Interviewer: How can a nanobody satisfy the backbone hydrogen bonds of a strand while also covering nearby helices, where leucines lie among charged side chains? That is the problem at this site on the plasmid stabilization protein from Roseateles.

The target is: MKVCLHVEAQSDLLSIRKYIAARNQRRASSFVRELLDKIEGLAQMGDSFPVIARYARSGLRRRIHGNYQIIYRVFEEENTVDVLYVLHTSRDNVAFLAAWE

The starting nanobody is: QVQLVESGGGVVQPGRSLRLSCAASGFTFSNMKDGWYRQAPGKQRELVASISGKGGSTNYADSVKGRFTISRDNSKNTMYLQMNSLKPEDTAVYYCAKDILDPSDGGADYWGQGTQVTVSS

Folding the sequences together gives this model.
Amino acid sequence: MKVCLHVEAQSDLLSIRKYIAARNQRRASSFVRELLDKIEGLAQMGDSFPVIARYARSGLRRRIHGNYQIIYRVFEEENTVDVLYVLHTSRDNVAFLAAWE
Amino acid sequence: QVQLVESGGGVVQPGRSLRLSCAASGFTFSNMKDGWYRQAPGKQRELVASISGKGGSTNYADSVKGRFTISRDNSKNTMYLQMNSLKPEDTAVYYCAKDILDPSDGGADYWGQGTQVTVSS
């Protein structure tokens, strides 16, 4: 199964890197690498993490790493894992994700 | 293991065309940024063309605009560089490269071994 990293998720990762790099350039690179490793692992583990109950009709799931959540779904027809967002866990996402209800 | 393998290089006369191919294998991400770079003797490696995103947004070095076209076939995990109207200054080793995020230093995460293109009379 392949992983499709959507442009919104790519933008999220770049923003996370920039945010952390303001304090520690090396940690920014290493942390984004950790996130990418967790995302890549979804190719084998896409069903291993919980469906988000509020967005169950859309099949949205989350994988937590550090203070961030990887929002994704398994798209069986395409044989892909679609990674849609990488959001800070303290962020109130109800309005942000309303279109996925 | 990840691999990038270039093919299609050779020796051609000025004004002729070549099509380079880059076969990719072992990659988990389906939508990496793909690029072609070249390095002439005694020069630094330079970006020639790139293609990124699902829609295939392209970018070209000024020296090749209008002559070279980057493309890819995601179903075959292969990217291409169509090189038309070749000039002697296009003589270089051509490398394909892949990147999932733009690196801060302008490089790429993965590189092929390169294929020689020589344009001479």
């Amino acid at each position: 199964m392949k992983v499709c990293l959507h442009v919104e998720a790519q933008s999220d990762l770049l923003s996370i890197r920039k945010y952390i790099a303001a304090r520690n350039q090396r940690r920014a690179s290493s942390f984004v690498r950790e996130l990418l490793d967790k995302i890549e692992g979804l190719a084998q583990m896409g069903d291993s993490f919980p469906v988000i109950a509020r967005y169950a009709r859309s099949g949205l799931r989350r994988r937590i790493h550090g203070n961030y959540q990887i929002i994704y779904r398994v798209f069986e027809e395409e044989n892909t894992v679609d990674v849609l967002y990488v959001l800070h866990t303290s962020r109130d996402n109800v309005a942000f994700l309303a279109a996925w209800e | 293991q990840v691999q990038l393998v270039e093919s299609g290089g050779g020796v051609v006369q000025p004004g002729r065309s070549l099509r380079l191919s880059c076969a990719a294998s072992g990659f988990t991400f389906s939508n990496m940024k793909d690029g072609w770079y070249r390095q002439a003797p005694g020069k630094q490696r330079e970006l020639v063309a790139s293609i990124s995103g699902k829609g295939g947004s392209t970018n070209y070095a000024d020296s090749v605009k209008g002559r070279f076209t980057i493309s890819r076939d995601n179903s075959k995990n292969t990217m291409y560089l169509q090189m038309n109207s070749l000039k002697p200054e296009d003589t270089a080793v051509y490398y394909c490269a892949k990147d999932i995020l733009d690196p801060s230093d302008g490089g790429a995460d993965y590189w092929g071994q390169g294929t020689q293109v020589t344009v001479s009379s």

Designer: All structures and binding outcomes here are computed, not measured. Numbering is sequential along each chain, and residues are the binder's unless I call them the target's. Initially, CDR1 hydrogen-bonds along the target strand, with Phe29 against target Val3, Leu5, Ile39 and Glu40. In CDR3, Ile100 and Leu101 cover target leucines.

Interviewer: How do N31D and D109L affect recognition of the target?

Designer: Predicted recognition suffers greatly. Asn31 originally touches target Cys4 and Leu5 and hydrogen-bonds to the latter's backbone, while Asp109 has no stable contact. Aspartate lacks asparagine's side-chain donor, which may matter, but this candidate cannot be placed reliably.

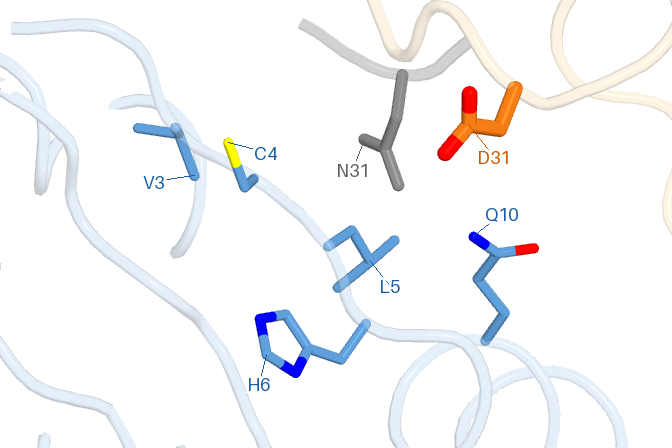
N31D is shown near target Cys4 and Leu5, with the old side chain gray, the new one orange and target residues blue. In every panel, a dashed line is a polar contact in that particular model; the text goes by what most predictions agree on, which may be fewer bonds.

Interviewer: F27Y with F29I would impair recognition. True?

Designer: True, recognition is predicted to weaken. No dependable binding geometry emerges. Isoleucine branches close to the backbone and may fit Phe29's largely hydrophobic niche poorly, though Tyr27 could also contribute.

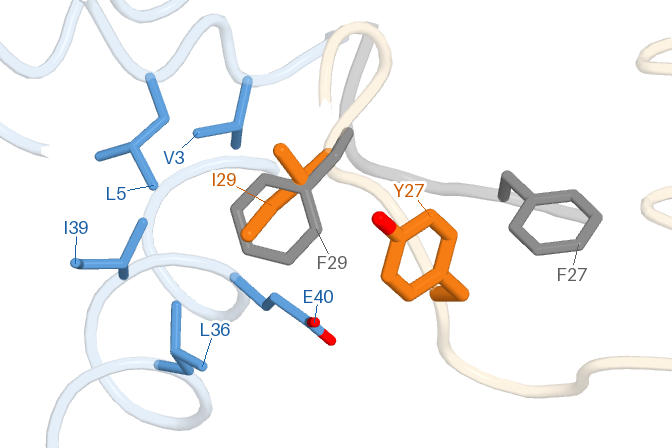
F29I and F27Y appear with target Val3, Leu5, Ile39 and Glu40.

Interviewer: Are S30I and M32L favourable or unfavourable for binding?

Designer: Strongly unfavourable, by prediction. Ser30 hydrogen-bonds to the target Val3 backbone through both backbone and side chain, while Met32 has no regular partner. Losing the serine hydroxyl is a plausible cost, but the new arrangement is uncertain.

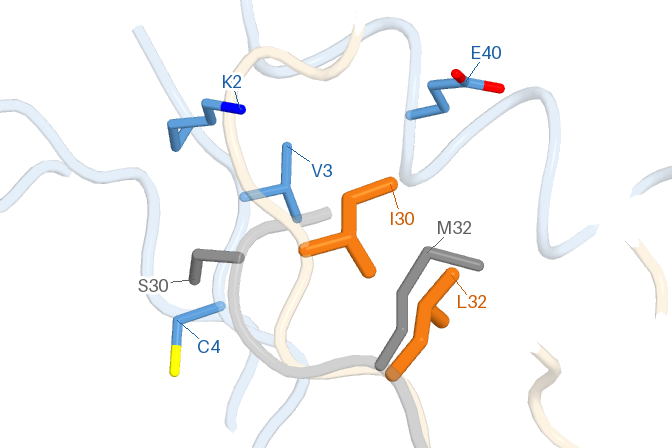
S30I and M32L are overlaid on the earlier pose, with target Lys2, Val3 and Glu40.

Interviewer: Do F29Y, S30W and L101I damage the interface?

Designer: Yes, predicted binding suffers badly. They add a hydroxyl at the hydrophobic niche, put a bulky ring beside the strand, and reshape the side chain meeting target Gln10, Leu13 and Leu14. Without a credible complex, I cannot apportion blame.

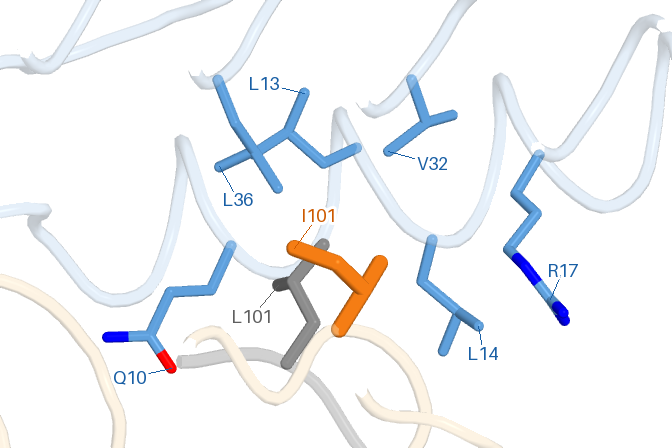
L101I appears with target Gln10, Leu13 and Leu14.

Interviewer: Would T28H, D99S and G106T make the binder better?

Designer: Probably, yes: predicted binding improves, and this becomes the working design. Like threonine, His28 hydrogen-bonds to target Val3 and Glu40, but it adds a backbone bond to that glutamate and reaches target Ala43. This may outweigh the loop's lost contacts with target Lys2 and Cys4. Positions 99 and 106 make no lasting contact, though indirect effects are possible.

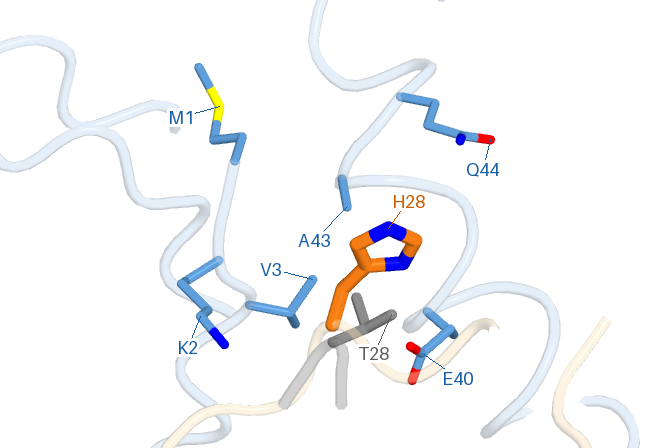
T28H appears with target Val3, Glu40 and Ala43.

Interviewer: What do H28I, F29V and Y110I do to recognition?

Designer: Modelled recognition falls sharply, leaving no trustworthy placement. Three rings give way to branched aliphatic groups, presumably sacrificing His28's side-chain bond, some of Phe29's packing and Tyr110's contact with target Arg33.

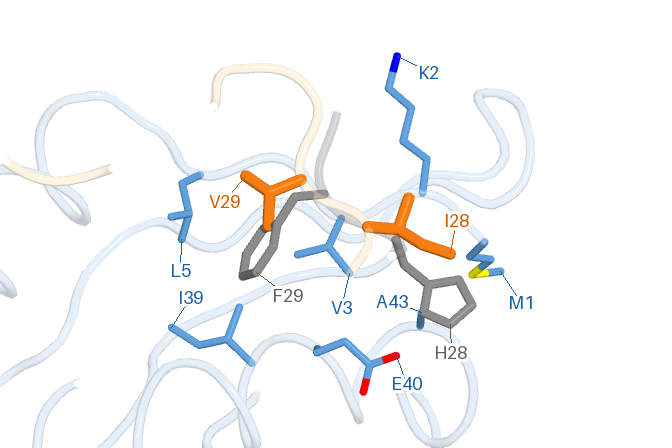
H28I and F29V appear with target Val3, Ile39 and Glu40.

Interviewer: H28Q with F29K would impair recognition. Is that so?

Designer: Yes, severely, according to the prediction. The new contacts are unresolved. Glutamine can still hydrogen-bond, but lysine brings a charge where Phe29 meets mostly hydrocarbon, a likely penalty even with target Glu40 nearby.

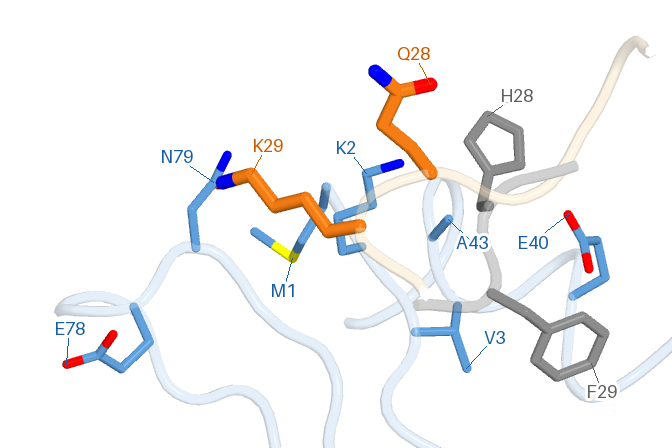
H28Q and F29K are overlaid on the earlier pose, with target Val3, Glu40 and Ala43.

Interviewer: Favourable or unfavourable: G26L with H28Y?

Designer: Very unfavourable in the model. Tyr28 keeps the backbone pairing with target Val3 but loses histidine's hold on target Glu40 and Ala43, and Leu26 only grazes the surface. The larger ring may suit this corner poorly.

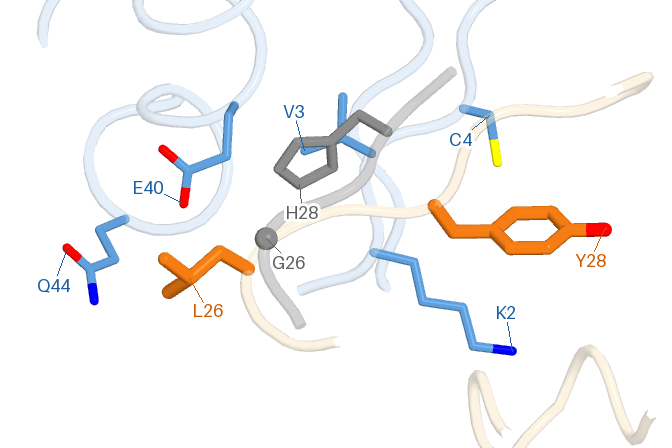
H28Y and G26L appear with target Val3, Glu40 and Gln44, the old binder overlaid on the new pose.

Interviewer: Would L101W and D109W harm the interface?

Designer: Yes, binding is expected to suffer greatly. Yet Trp101 lies against target Leu13 and Leu14, and Trp109 gains packing with target Arg17, Ser29, Val32 and Leu36. His28 loses its side-chain bond to target Glu40, but the contacts do not readily explain so large a decline.

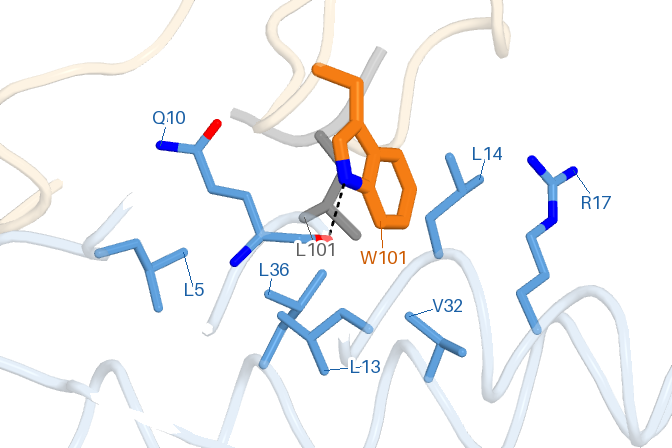
L101W appears with target Gln10, Leu13 and Leu14.

Interviewer: Would G26E, F27Y and Y110E improve the binder?

Designer: Probably not; predicted binding looks unchanged. Tyr27 and Asn31 gain hydrogen bonds to the target strand, while His28 loses one to target Glu40 and Glu110 merely brushes target Arg33. These may cancel out, and the working design stays.

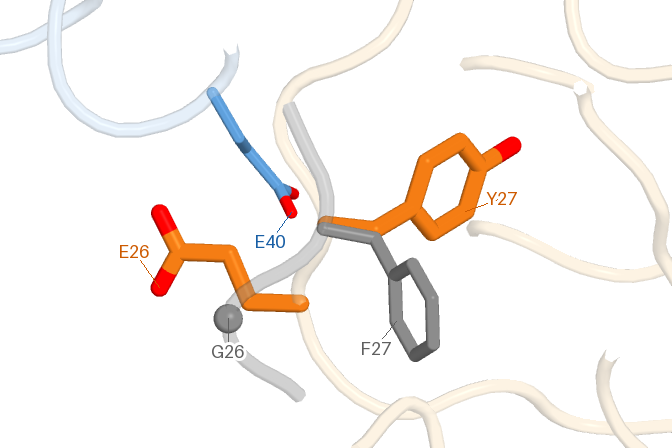
F27Y and G26E appear with target Glu40.

Interviewer: Help me understand the effect of H28T, I100V and D102P.

Designer: Predicted recognition suffers. Thr28 engages target Glu40 less fully, and the shorter Val100 keeps target Leu5 but loses target Leu36. Pro102 touches target Leu14, giving up aspartate's salt bridge with target Arg17. Any of these losses could matter.

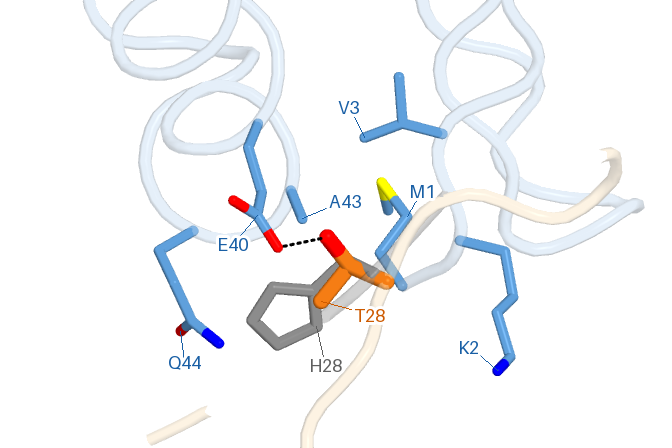
H28T appears with target Val3, Glu40 and Ala43.

Interviewer: G107D with D109E would impair recognition. True?

Designer: Not true; predicted recognition improves, and both changes join the working design. Glu109 retains the backbone bond to target Arg33 while adding a salt bridge with target Arg17 and packing against target Leu36. Its extra methylene plausibly supplies the reach. Asp107 finds no consistent partner, although its effect is not isolated.

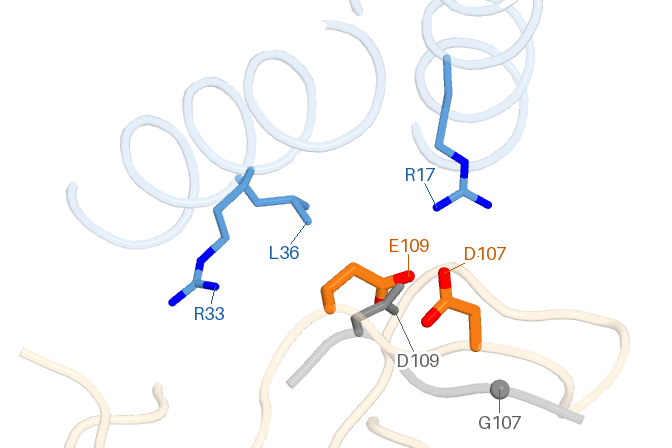
D109E and G107D appear with target Arg17, Arg33 and Leu36.

Interviewer: Is S30L with I100F favourable or unfavourable?

Designer: Unfavourable, as modelled. Leu30 touches target Lys2 but cannot make serine's side-chain bond to target Val3. Phe100 meets target Leu5 and Gln10, and both it and Leu101 lose target Leu36. Added bulk seems a poor exchange for those contacts.

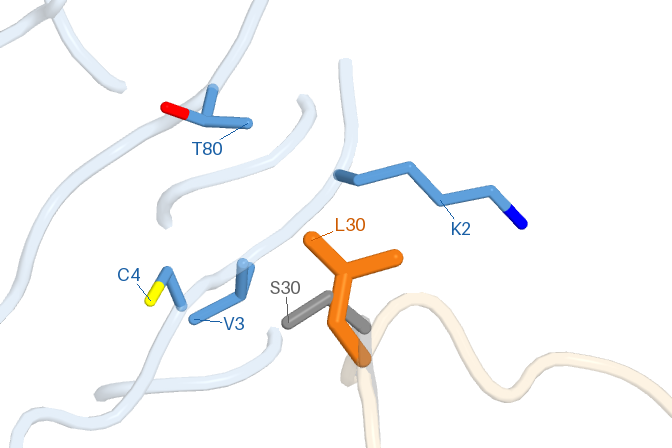
S30L appears with target Lys2, Val3 and Cys4.

Interviewer: Can you tell me whether S30I, I100L and E109D damage the interface?

Designer: Yes, computed binding declines. Ile30 rests against target Lys2 and Cys4 but lacks the hydroxyl bond, and Leu100 loses target Leu36. Asp109 drops the backbone bond to target Arg33 yet still bridges to target Arg17, so that bridge does not strictly require glutamate.

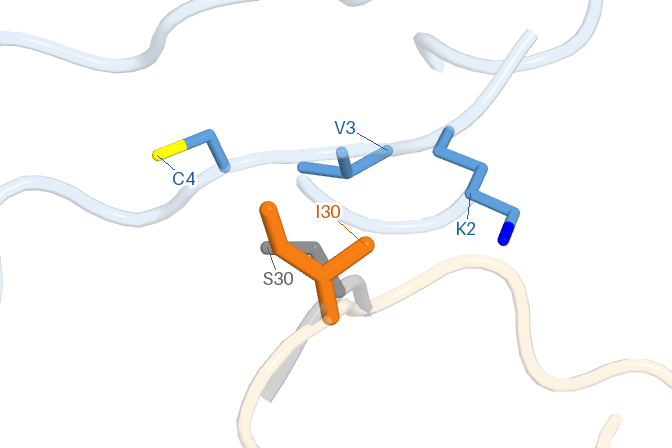
S30I appears with target Lys2, Val3 and Cys4.

Interviewer: Would F29M and M32Y make a better binder?

Designer: Probably, yes; the prediction improves, and both are carried forward. Flexible, nonpolar Met29 keeps phenylalanine's partners, adding target Leu5 and a backbone bond to target Glu40. Tyr32 touches and hydrogen-bonds to that glutamate, where Met32 had no stable contact. Together they may compensate for His28 losing its side-chain bond there, and Ser30 its backbone pairing with target Val3.

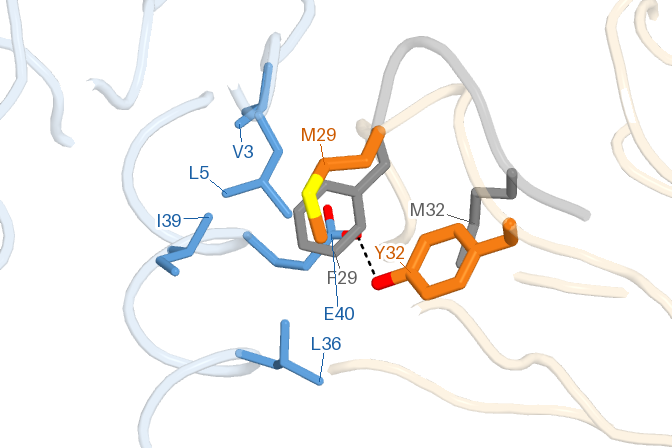
F29M and M32Y appear with target Val3, Leu5, Ile39 and Glu40.

Interviewer: How does recognition respond to H28V and Y32R?

Designer: It is predicted to deteriorate greatly. Arginine might seem a natural partner for target Glu40, but no convincing complex forms. Charge alone may not replace Tyr32's packing and hydrogen bond, and valine may not reproduce His28's fit against target Val3 and Ala43.

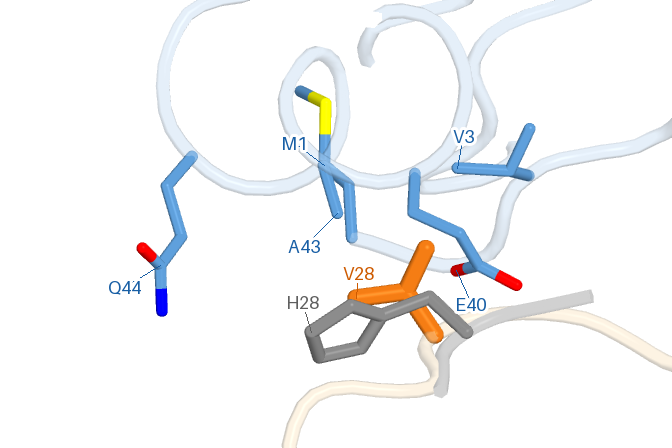
H28V is overlaid on the earlier pose, with target Val3, Glu40 and Ala43.

Interviewer: H28R, I100N and E109W would impair recognition. True?

Designer: True, with a large predicted loss and no reliable geometry. Asn100 puts a polar group where isoleucine covers target Leu5 and Leu36, Trp109 cannot form a salt bridge, and Arg28 replaces a compact ring with a long, charged chain. Each could contribute.

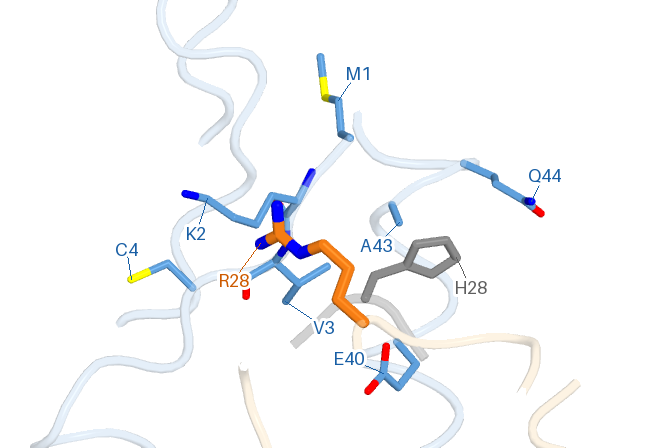
H28R is overlaid on the earlier pose, with target Val3, Glu40 and Ala43.

Interviewer: Are I100L, L101E and E109Y favourable or unfavourable?

Designer: Neither; the prediction looks neutral, so the working design stays. Leu100 preserves isoleucine's contacts here. Glu101 loses target Leu13 but takes over the salt bridge with target Arg17, while Tyr109 hydrogen-bonds to that arginine and covers target Val32 and Leu36. Positions 101 and 109 appear to trade roles.

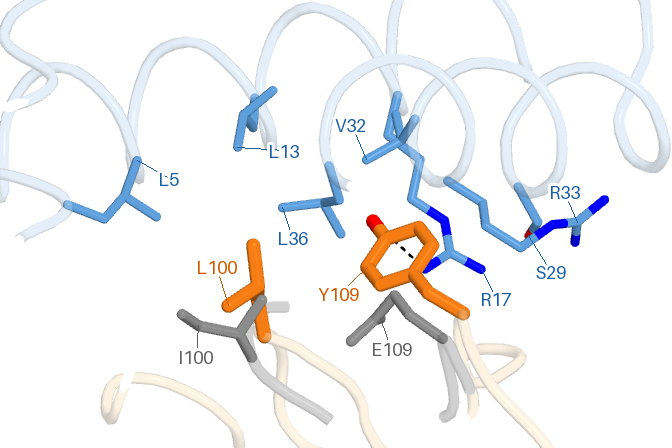
E109Y and I100L appear with target Leu5, Arg17, Val32 and Leu36.

Interviewer: Which design comes out best overall?

Designer: The one carrying T28H, F29M, M32Y, D99S, G106T, G107D and D109E. It is predicted to bind far better than the start, with a confidently modelled interface.

Its sequence is: QVQLVESGGGVVQPGRSLRLSCAASGFHMSNYKDGWYRQAPGKQRELVASISGKGGSTNYADSVKGRFTISRDNSKNTMYLQMNSLKPEDTAVYYCAKSILDPSDTDAEYWGQGTQVTVSS

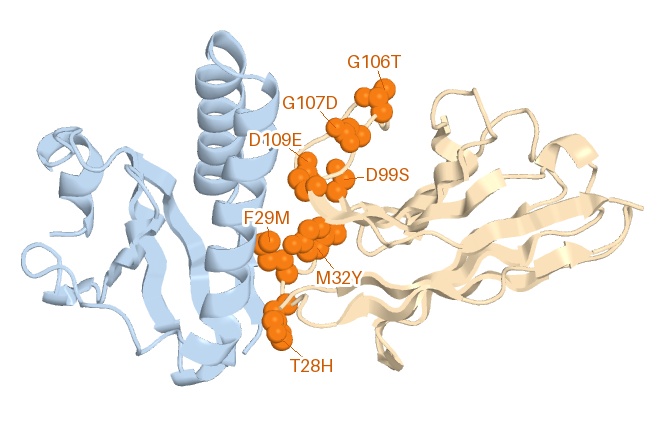
The whole final complex shows the target in pale blue, the binder in pale orange and side chains differing from the start as orange spheres.

Interviewer: What does this target want from a binder?

Designer: The changes come in groups, so individual preferences are inferences. In CDR1, the predictions favour His28 pairing its backbone with target Val3, a flexible hydrophobic Met29 against target Val3, Leu5 and Ile39, a small hydroxyl at 30, and Tyr32 bonding to target Glu40.

In CDR3, they favour isoleucine, or sometimes leucine, at 100 spanning target Leu5 and Leu36, Leu101 over target Leu13 and Leu14, and Tyr110 against target Arg33, Leu36 and Asp37. Target Arg17 suits an acidic partner, at 109 or, with tyrosine there, at 101.

They disfavour candidates that replace His28, put charge or beta-branching at 29, enlarge 30, make 100 shorter, polar or aromatic, or pair tryptophans at 101 and 109.